# Minibinder design against an RNA-binding S4 domain-containing protein

The target was an RNA-binding S4 domain-containing protein from Bacteroidota, or possibly one domain of it.

Target sequence: MSEDKSIRIDKYLWSVRIYKTRSIASEECRKGRILIGNVQVKPSRTITQNEIITVRKPPVNFTYRIIEPIENRVSAKLVQQFIENITPEEEKLKLDFRHTSGTFYREKGTGRPTKKERRLIDRLKDGKDTG

Starting binder sequence: GEDDDEVDEEDEEEMRELRRQYRRFMREVRRELRRLARRGELTLEQYRSALQLARYMYQYVIDNFQPAIAFDAGFTPEYYLRVIRRYVEYYRSQ

A model of the two together, with the target as the first chain:
Amino acid sequence: MSEDKSIRIDKYLWSVRIYKTRSIASEECRKGRILIGNVQVKPSRTITQNEIITVRKPPVNFTYRIIEPIENRVSAKLVQQFIENITPEEEKLKLDFRHTSGTFYREKGTGRPTKKERRLIDRLKDGKDTG
Amino acid sequence: GEDDDEVDEEDEEEMRELRRQYRRFMREVRRELRRLARRGELTLEQYRSALQLARYMYQYVIDNFQPAIAFDAGFTPEYYLRVIRRYVEYYRSQ
């Protein structure tokens, strides 16, 4: 067993540069944007190697695996030694035309999308054209 | 904490570089879309929509990421340029 020392998730998130400051990391935990095992966690939740963290940055949910808990902020070049991004590619598709085009409809005043806009939105949402 | 609430110098430098990359990205997007519109390959509405998408994607990255994390996740200017090109291609295909 290691020492009795435990590493808090808010310090870890700051250490691996997911958030700019620990205060921001703590606040994001309190807002329910950080989950482990589908459960929202308090800033004081301790973490261990290989745990899976979800970081919600609406509309996208990012998923990370803890490689090594740390509590001191590291240089950007070193971050990948301590945390692995395992976010599914389909999560990134949530930054698509549906989110933006809905705004356009409401702002135009005419209210109706063209058939071409609908097709483009659908294909960007699908994201399955790689082969 | 001791220094947990201060943005460090590396973060500031990374943000400056990210802004430079995205400013270049936006310049490229505007140039490409303007060229297509002049050739009659985009309507004015399509041109405006593509620009708004590019601004939305840029703002999302600026609001939510440190550059190292964003690039590791694949949210690079090149990725977003590819998304914009797909948007344009579908509208040109009629």
């Amino acid at each position: 067993m290691s020492e009795d020392k435990s590493i808090r998730i808010d310090k870890y998130l700051w250490s691996v540069r997911i958030y700019k400051t620990r205060s921001i990391a703590s606040e994001e935990c309190r807002k329910g944007r950080i989950l482990i095992g589908n459960v929202q966690v308090k800033p004081s939740r301790t973490i261990t190697q290989n745990e899976i963290i979800t970081v919600r940055k609406p509309p996208v949910n990012f998923t990370y695996r803890i490689i090594e808990p740390i509590e001191n902020r590291v240089s950007a070049k070193l971050v990948q030694q301590f945390i692995e991004n395992i976010t599914p590619e389909e999560e990134k598709l949530k930054l698509d035309f549906r989110h933006t085009s809905g705004t356009f409809y409401r702002e135009k005043g005419t209210g109706r999308p063209t058939k071409k806009e609908r097709r483009l939105i659908d294909r960007l949402k699908d994201g399955k054209d790689t082969g | 904490g001791e220094d947990d609430d201060e943005v460090d110098e590396e973060d500031e430098e990374e943000m400056r570089e990210l802004r430079r990359q995205y400013r270049r990205f936006m310049r490229e997007v505007r140039r490409e879309l303007r060229r297509l519109a002049r050739r009659g390959e985009l309507t004015l509405e399509q041109y405006r929509s593509a620009l708004q998408l590019a601004r939305y994607m840029y703002q999302y990255v600026i609001d939510n990421f440190q550059p190292a994390i964003a690039f590791d996740a694949g949210f690079t200017p090149e990725y977003y340029l590819r998304v914009i090109r797909r948007y344009v291609e579908y509208y040109r295909s009629q």

Every structure and outcome here came from computed predictions of the interface, and none was measured.

1. Leucine in place of Phe75 and tryptophan in place of Tyr87 were predicted to be tolerated. Leu75 still lay against the target's Phe62 and Leu95 but no longer reached Lys92, while Trp87 found target Phe97, where tyrosine had lacked a steady partner. Loss and gain may have cancelled. The starting binder remained the template, meaning the best design so far, which changed only when a trial improved on it.

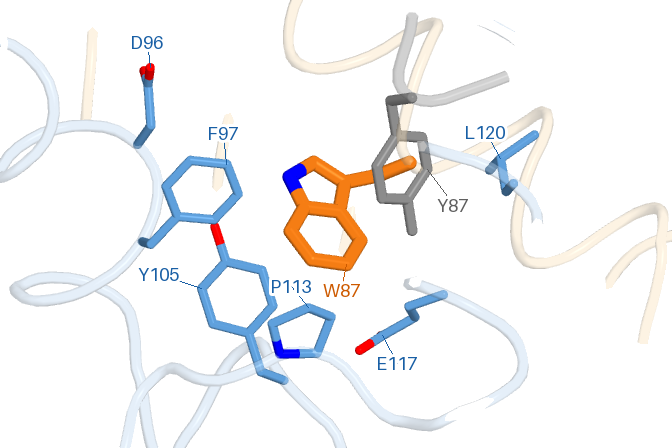
Tryptophan (orange, new) in place of Tyr87 (gray, old), with target residues including Phe97 and Tyr105 in blue. These views use one predicted model apiece and draw its polar contacts as dashes; the discussion ignores those that don't recur across predictions.

2. With asparagine in place of Tyr56 and glutamine in place of Phe75, the predicted effect was negative. Tyr56 had rested on the target's Leu95 and His99, and Phe75 on its Phe62, Lys92 and Leu95. Neither amide held a steady contact, and the binder shifted. Polar side chains probably suited this largely nonpolar surface poorly, though neither swap was tested alone.

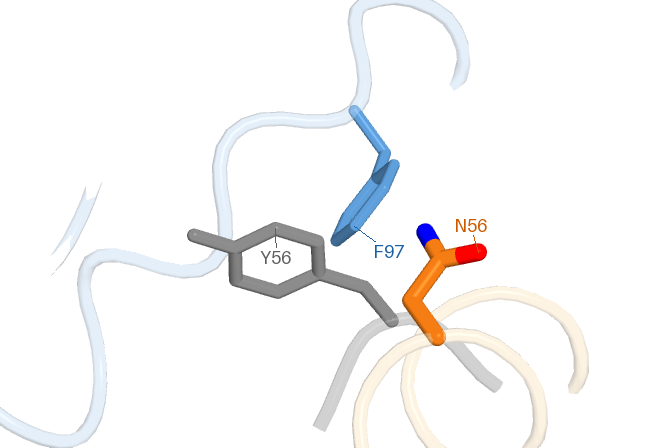
Asparagine in place of Tyr56, with target Phe97 and the old binder overlaid on the new pose.

3. Methionine in place of both Tyr56 and Ala73 had a neutral predicted effect. Met56 lost the tyrosine's contacts. Met73 kept the backbone hydrogen bond to target Lys92 and, in a shifted pose, settled against that residue and the target's Phe62, Asn85 and Thr87. The added packing may have offset the loss at position 56.

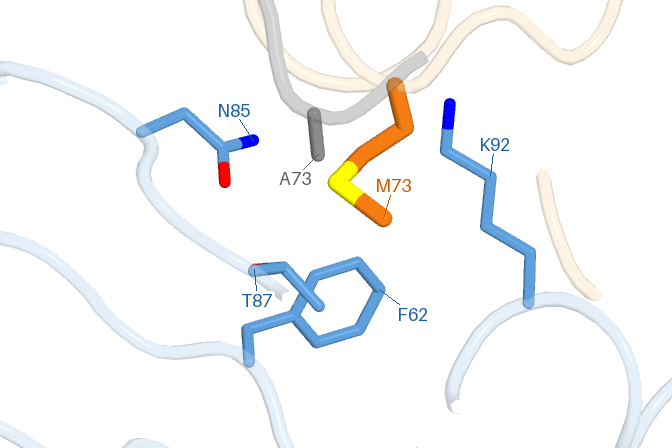
Methionine in place of Ala73, with target Phe62, Asn85, Thr87 and Lys92 and the old binder overlaid.

4. Arginine in place of Glu10, with phenylalanine in place of Gln52, was predicted to be tolerated. Glu10 had formed a salt bridge with the target's Arg17 and hydrogen bonds to its Ser75 and Ala76 backbone; arginine instead put a like charge beside Arg17. As the binder moved, however, its Glu14 paired with Arg17 and its Phe52 met target Phe104, plausibly compensating.

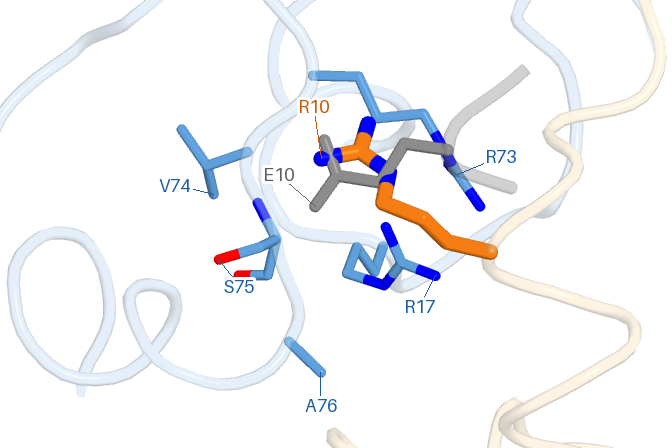
Arginine in place of Glu10, with target Arg17, Ser75 and Ala76.

5. Phenylalanine in place of Gln52 and glutamine in place of Tyr56 left predicted binding about the same. The pose changed, and Phe52 only grazed target Phe104. Gln56 leaned on that ring instead of the target's Leu95 and His99, suggesting that binder position 56 did not require an aromatic side chain.

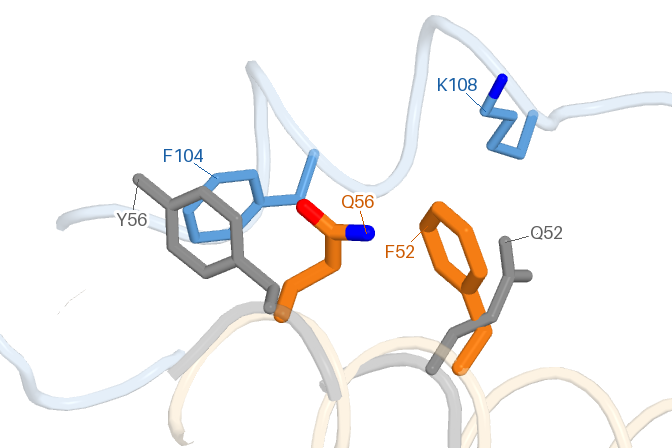
Glutamine in place of Tyr56 and phenylalanine in place of Gln52, with target Phe104 and Lys108 and the old binder overlaid.

6. Valine in place of Asp4 and alanine in place of Tyr56 were predicted to be tolerated. Val4 exchanged a salt bridge and backbone hydrogen bond with target Arg22 for nonpolar contact with target Trp14. Ala56 had no steady partner, while the binder's Ala73 reached target Phe62. The new packing may have balanced the losses.

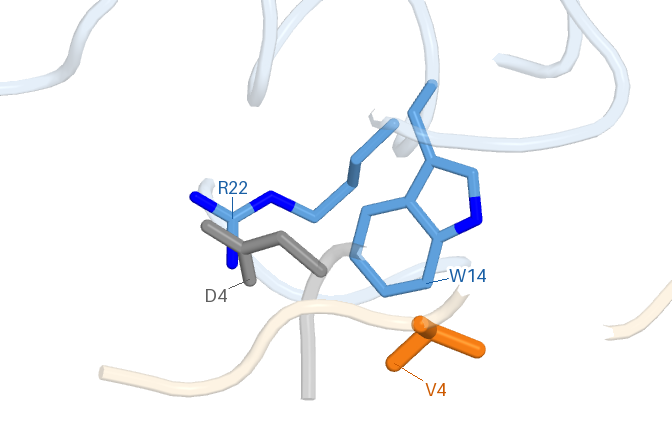
Valine in place of Asp4, with target Trp14 and Arg22.

7. With glutamate in place of Asp4 and histidine in place of Leu53, the design was expected to be a stronger binder, and it became the template. The longer Glu4 kept its hold on the target's Arg22 and added a salt bridge to Lys11 and contact with Trp14. Leu53 had only brushed the target's Thr100 and Phe104, whereas His53 hydrogen-bonded to its Leu95 backbone and lay against Asp96. Either swap could have been responsible, and the pose also shifted.

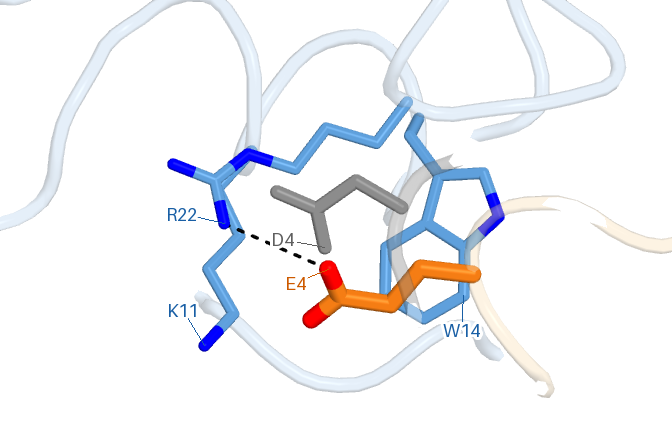
Glutamate in place of Asp4, with target Lys11, Trp14 and Arg22.

8. Phenylalanine in place of Tyr47 and glutamate in place of Gln94 made little predicted difference. Phe47 drew away from target Leu124, while Glu94 turned a glancing contact with target Lys108 into a salt bridge. An ion pair at the chain's end is probably exposed to water, which may have limited its value.

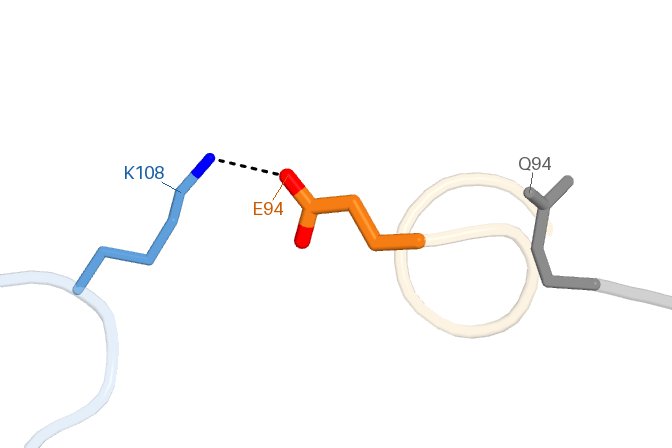
Glutamate in place of Gln94, with target Lys108 and the old binder overlaid.

9. Threonine in place of Asp11, glutamine in place of Ile69 and leucine in place of Tyr91 were together predicted to be advantageous, and all entered the template. Thr11 replaced salt bridges to the target's Arg17 and Arg73 with hydrogen bonds and also touched its Lys20. Position 69 moved from target Tyr64 to Ile18, and Leu91 held no steady contact. In the altered pose, binder Glu14 paired with target Arg17 and binder Leu44 met target Ile121, so the benefit may have been partly indirect.

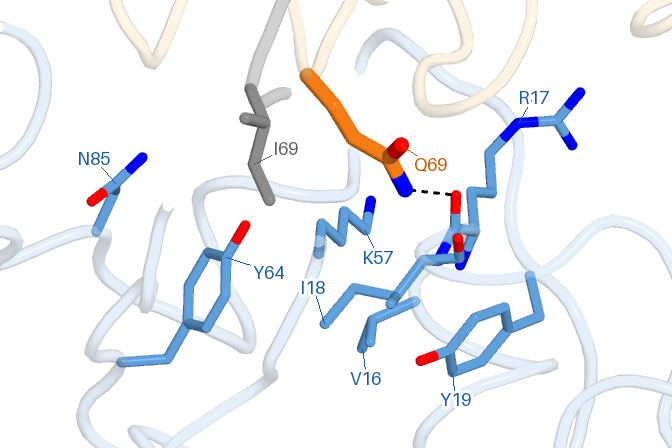
Glutamine in place of Ile69, with target Ile18, Lys57 and Tyr64.

10. For isoleucine in place of Asp5, glutamate in place of Arg48 and phenylalanine in place of Gln52, the predicted effect was neutral. Ile5 lost a hydrogen bond to target Ser23. Glu48 gave up bonds to the target's Glu117 and Gly111 backbone and rested on its Ile121, and binder Glu4 lost its salt bridges. Phe52 spanned the target's Phe104 and Tyr105, aromatic packing that perhaps made up the difference.

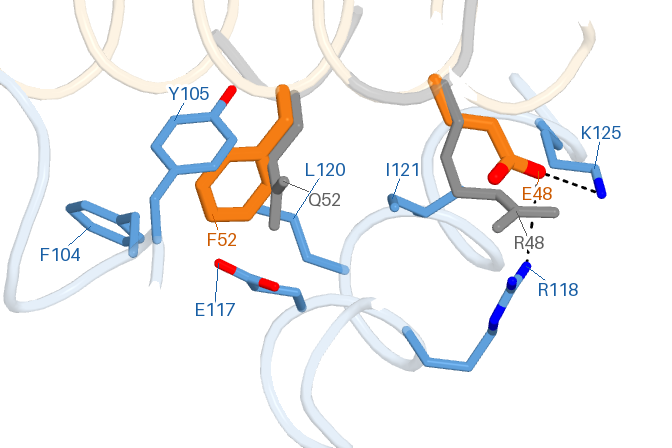
Glutamate in place of Arg48 and phenylalanine in place of Gln52, with target Phe104, Tyr105, Glu117 and Ile121 and the old binder overlaid.

11. Valine in place of Glu2, leucine in place of Arg38 and aspartate in place of Tyr79 were predicted to be tolerated. Val2 found target Trp14, Leu38 added target Lys125 to the existing Leu124 contact, and Asp79 lost a faint touch on target Lys92. The contacts did not explain why the extra packing brought no gain.

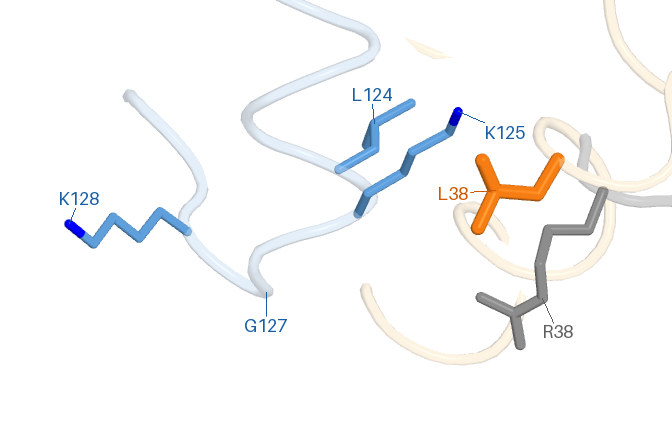
Leucine in place of Arg38, with target Leu124 and Lys125.

12. Glutamate in place of Arg38 and phenylalanine in place of Tyr60 left the prediction essentially unchanged. Glu38 let go of target Leu124. Phe60 lost the hydrogen bond to the target's Lys57 backbone, yet stayed against its Lys57, Pro59 and Leu95 and added Val60 and Phe62. The hydroxyl thus seemed dispensable while the ring remained.

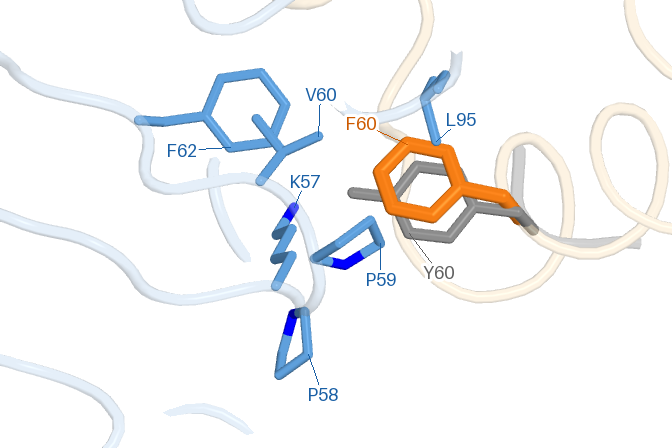
Phenylalanine in place of Tyr60, with target Lys57, Pro59, Val60, Phe62 and Leu95.

13. Phenylalanine in place of both Tyr47 and His53 was predicted to be tolerated. Position 47 moved from target Leu120 to Leu124. His53 had hydrogen-bonded to the target's Leu95 backbone and Thr100 in this template; Phe53 could not, but covered its Asp96, Phe97 and Phe104. Broader packing apparently could stand in for those bonds.

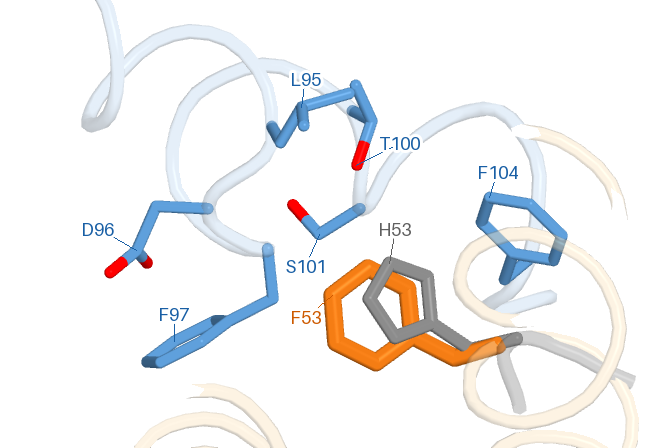
Phenylalanine in place of His53, with target Asp96, Phe97, Thr100 and Phe104.

14. With glutamate in place of Ala37 and arginine in place of Tyr60, the design was expected to be a weaker binder. Glu37 lost only a marginal contact with target Leu124. In a shifted pose, Arg60 hydrogen-bonded to the target's Pro58 backbone but abandoned its Lys57, Pro59 and Leu95. Since phenylalanine had been tolerated here, exchanging a well-packed ring for a charge was the likelier cause.

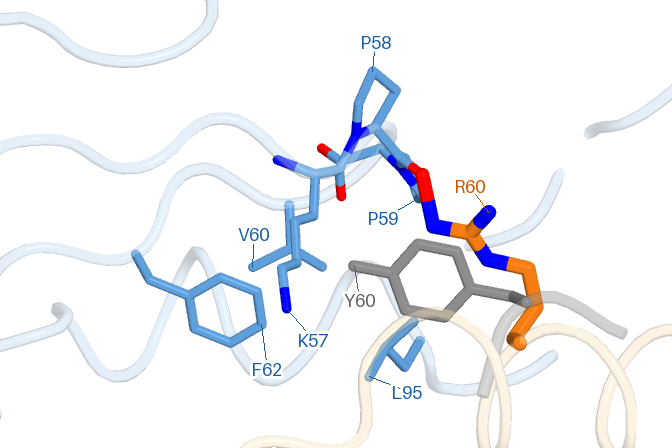
Arginine in place of Tyr60, with target Lys57, Pro58, Pro59 and Leu95.

15. Aspartate in place of Glu4, isoleucine in place of Thr11 and methionine in place of His53 were predicted to be severely damaging. Asp4 kept target Arg22 and Trp14 but lost Lys11. Ile11 lost the hydrogen bonds to target Arg17 and Arg73, and the binder's neighbouring Glu10 loosened its hold. Met53 also lost hydrogen bonds, though it touched the same residues as the tolerated Phe53. That cast suspicion on Ile11, but the losses may have acted together.

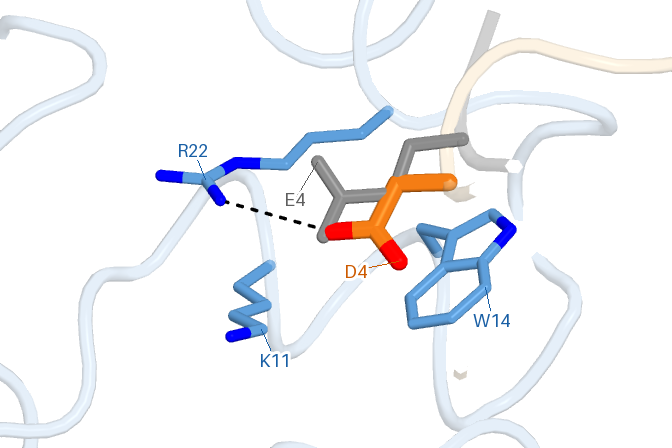
Aspartate in place of Glu4, with target Lys11, Trp14 and Arg22.

16. For leucine in place of Phe65 and methionine in place of Asp72, the predicted effect was strongly positive, and both swaps were kept. Leu65 preserved the contact with target Phe62. Asp72 had only skimmed the target's Gln80 and Asn85, whereas Met72 nestled among its Val79, Gln80, Ile83 and Asn85, with a backbone hydrogen bond to Asn85. Nearby, binder Ala68 reached target Val79 and binder Gln69 hydrogen-bonded to target Lys57. Filling this partly nonpolar site was a plausible explanation, though neither swap was isolated.

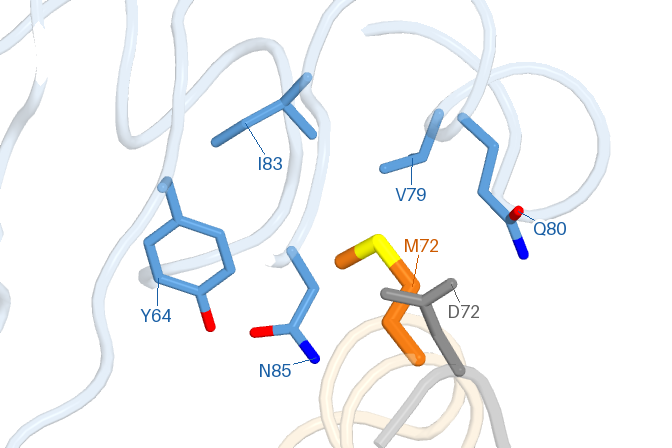
Methionine in place of Asp72, with target Val79, Gln80, Ile83 and Asn85.

The best design came from trial 16 and was expected to be a far stronger binder than the start. It carried the new residues Glu4, Thr11, His53, Leu65, Gln69, Met72 and Leu91.

Final binder sequence: GEDEDEVDEETEEEMRELRRQYRRFMREVRRELRRLARRGELTLEQYRSALQHARYMYQYVIDNLQPAQAFMAGFTPEYYLRVIRRYVEYLRSQ

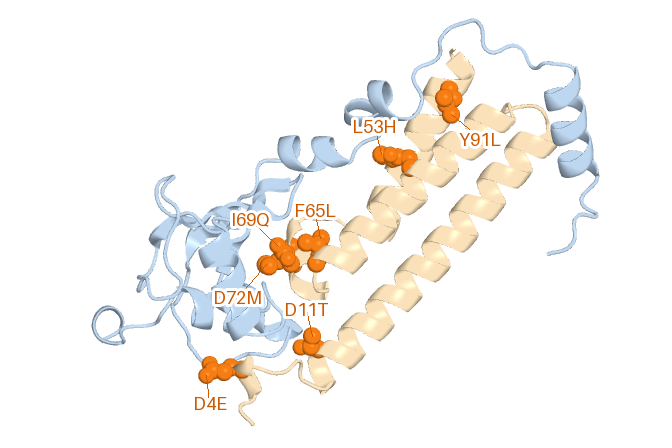
The final complex, with the target pale blue, the binder pale orange and side chains that differ from the start as orange spheres.

Against the target's basic Lys11, Arg17, Arg22 and Arg73, the predictions favored acidic or hydrogen-bonding binder residues: Glu4, Asp5, Asp8, Glu10, Thr11 and Glu14. Over the target's Pro59, Phe62 and Leu95, they favored an aromatic ring at binder position 60 and phenylalanine or leucine at 65 and 75. They also favored methionine at 72 beside target Val79 and Ile83, glutamine at 69 near target Lys57, and histidine or phenylalanine at 53 against target Phe97. Binder positions 38, 47 and 56 appeared more permissive.

The predictions disfavored designs with arginine at 60, amides at both 56 and 75, or nonpolar side chains at both 11 and 53 alongside a shorter acid at 4. Because every trial combined swaps, each preference for a single position remained an inference.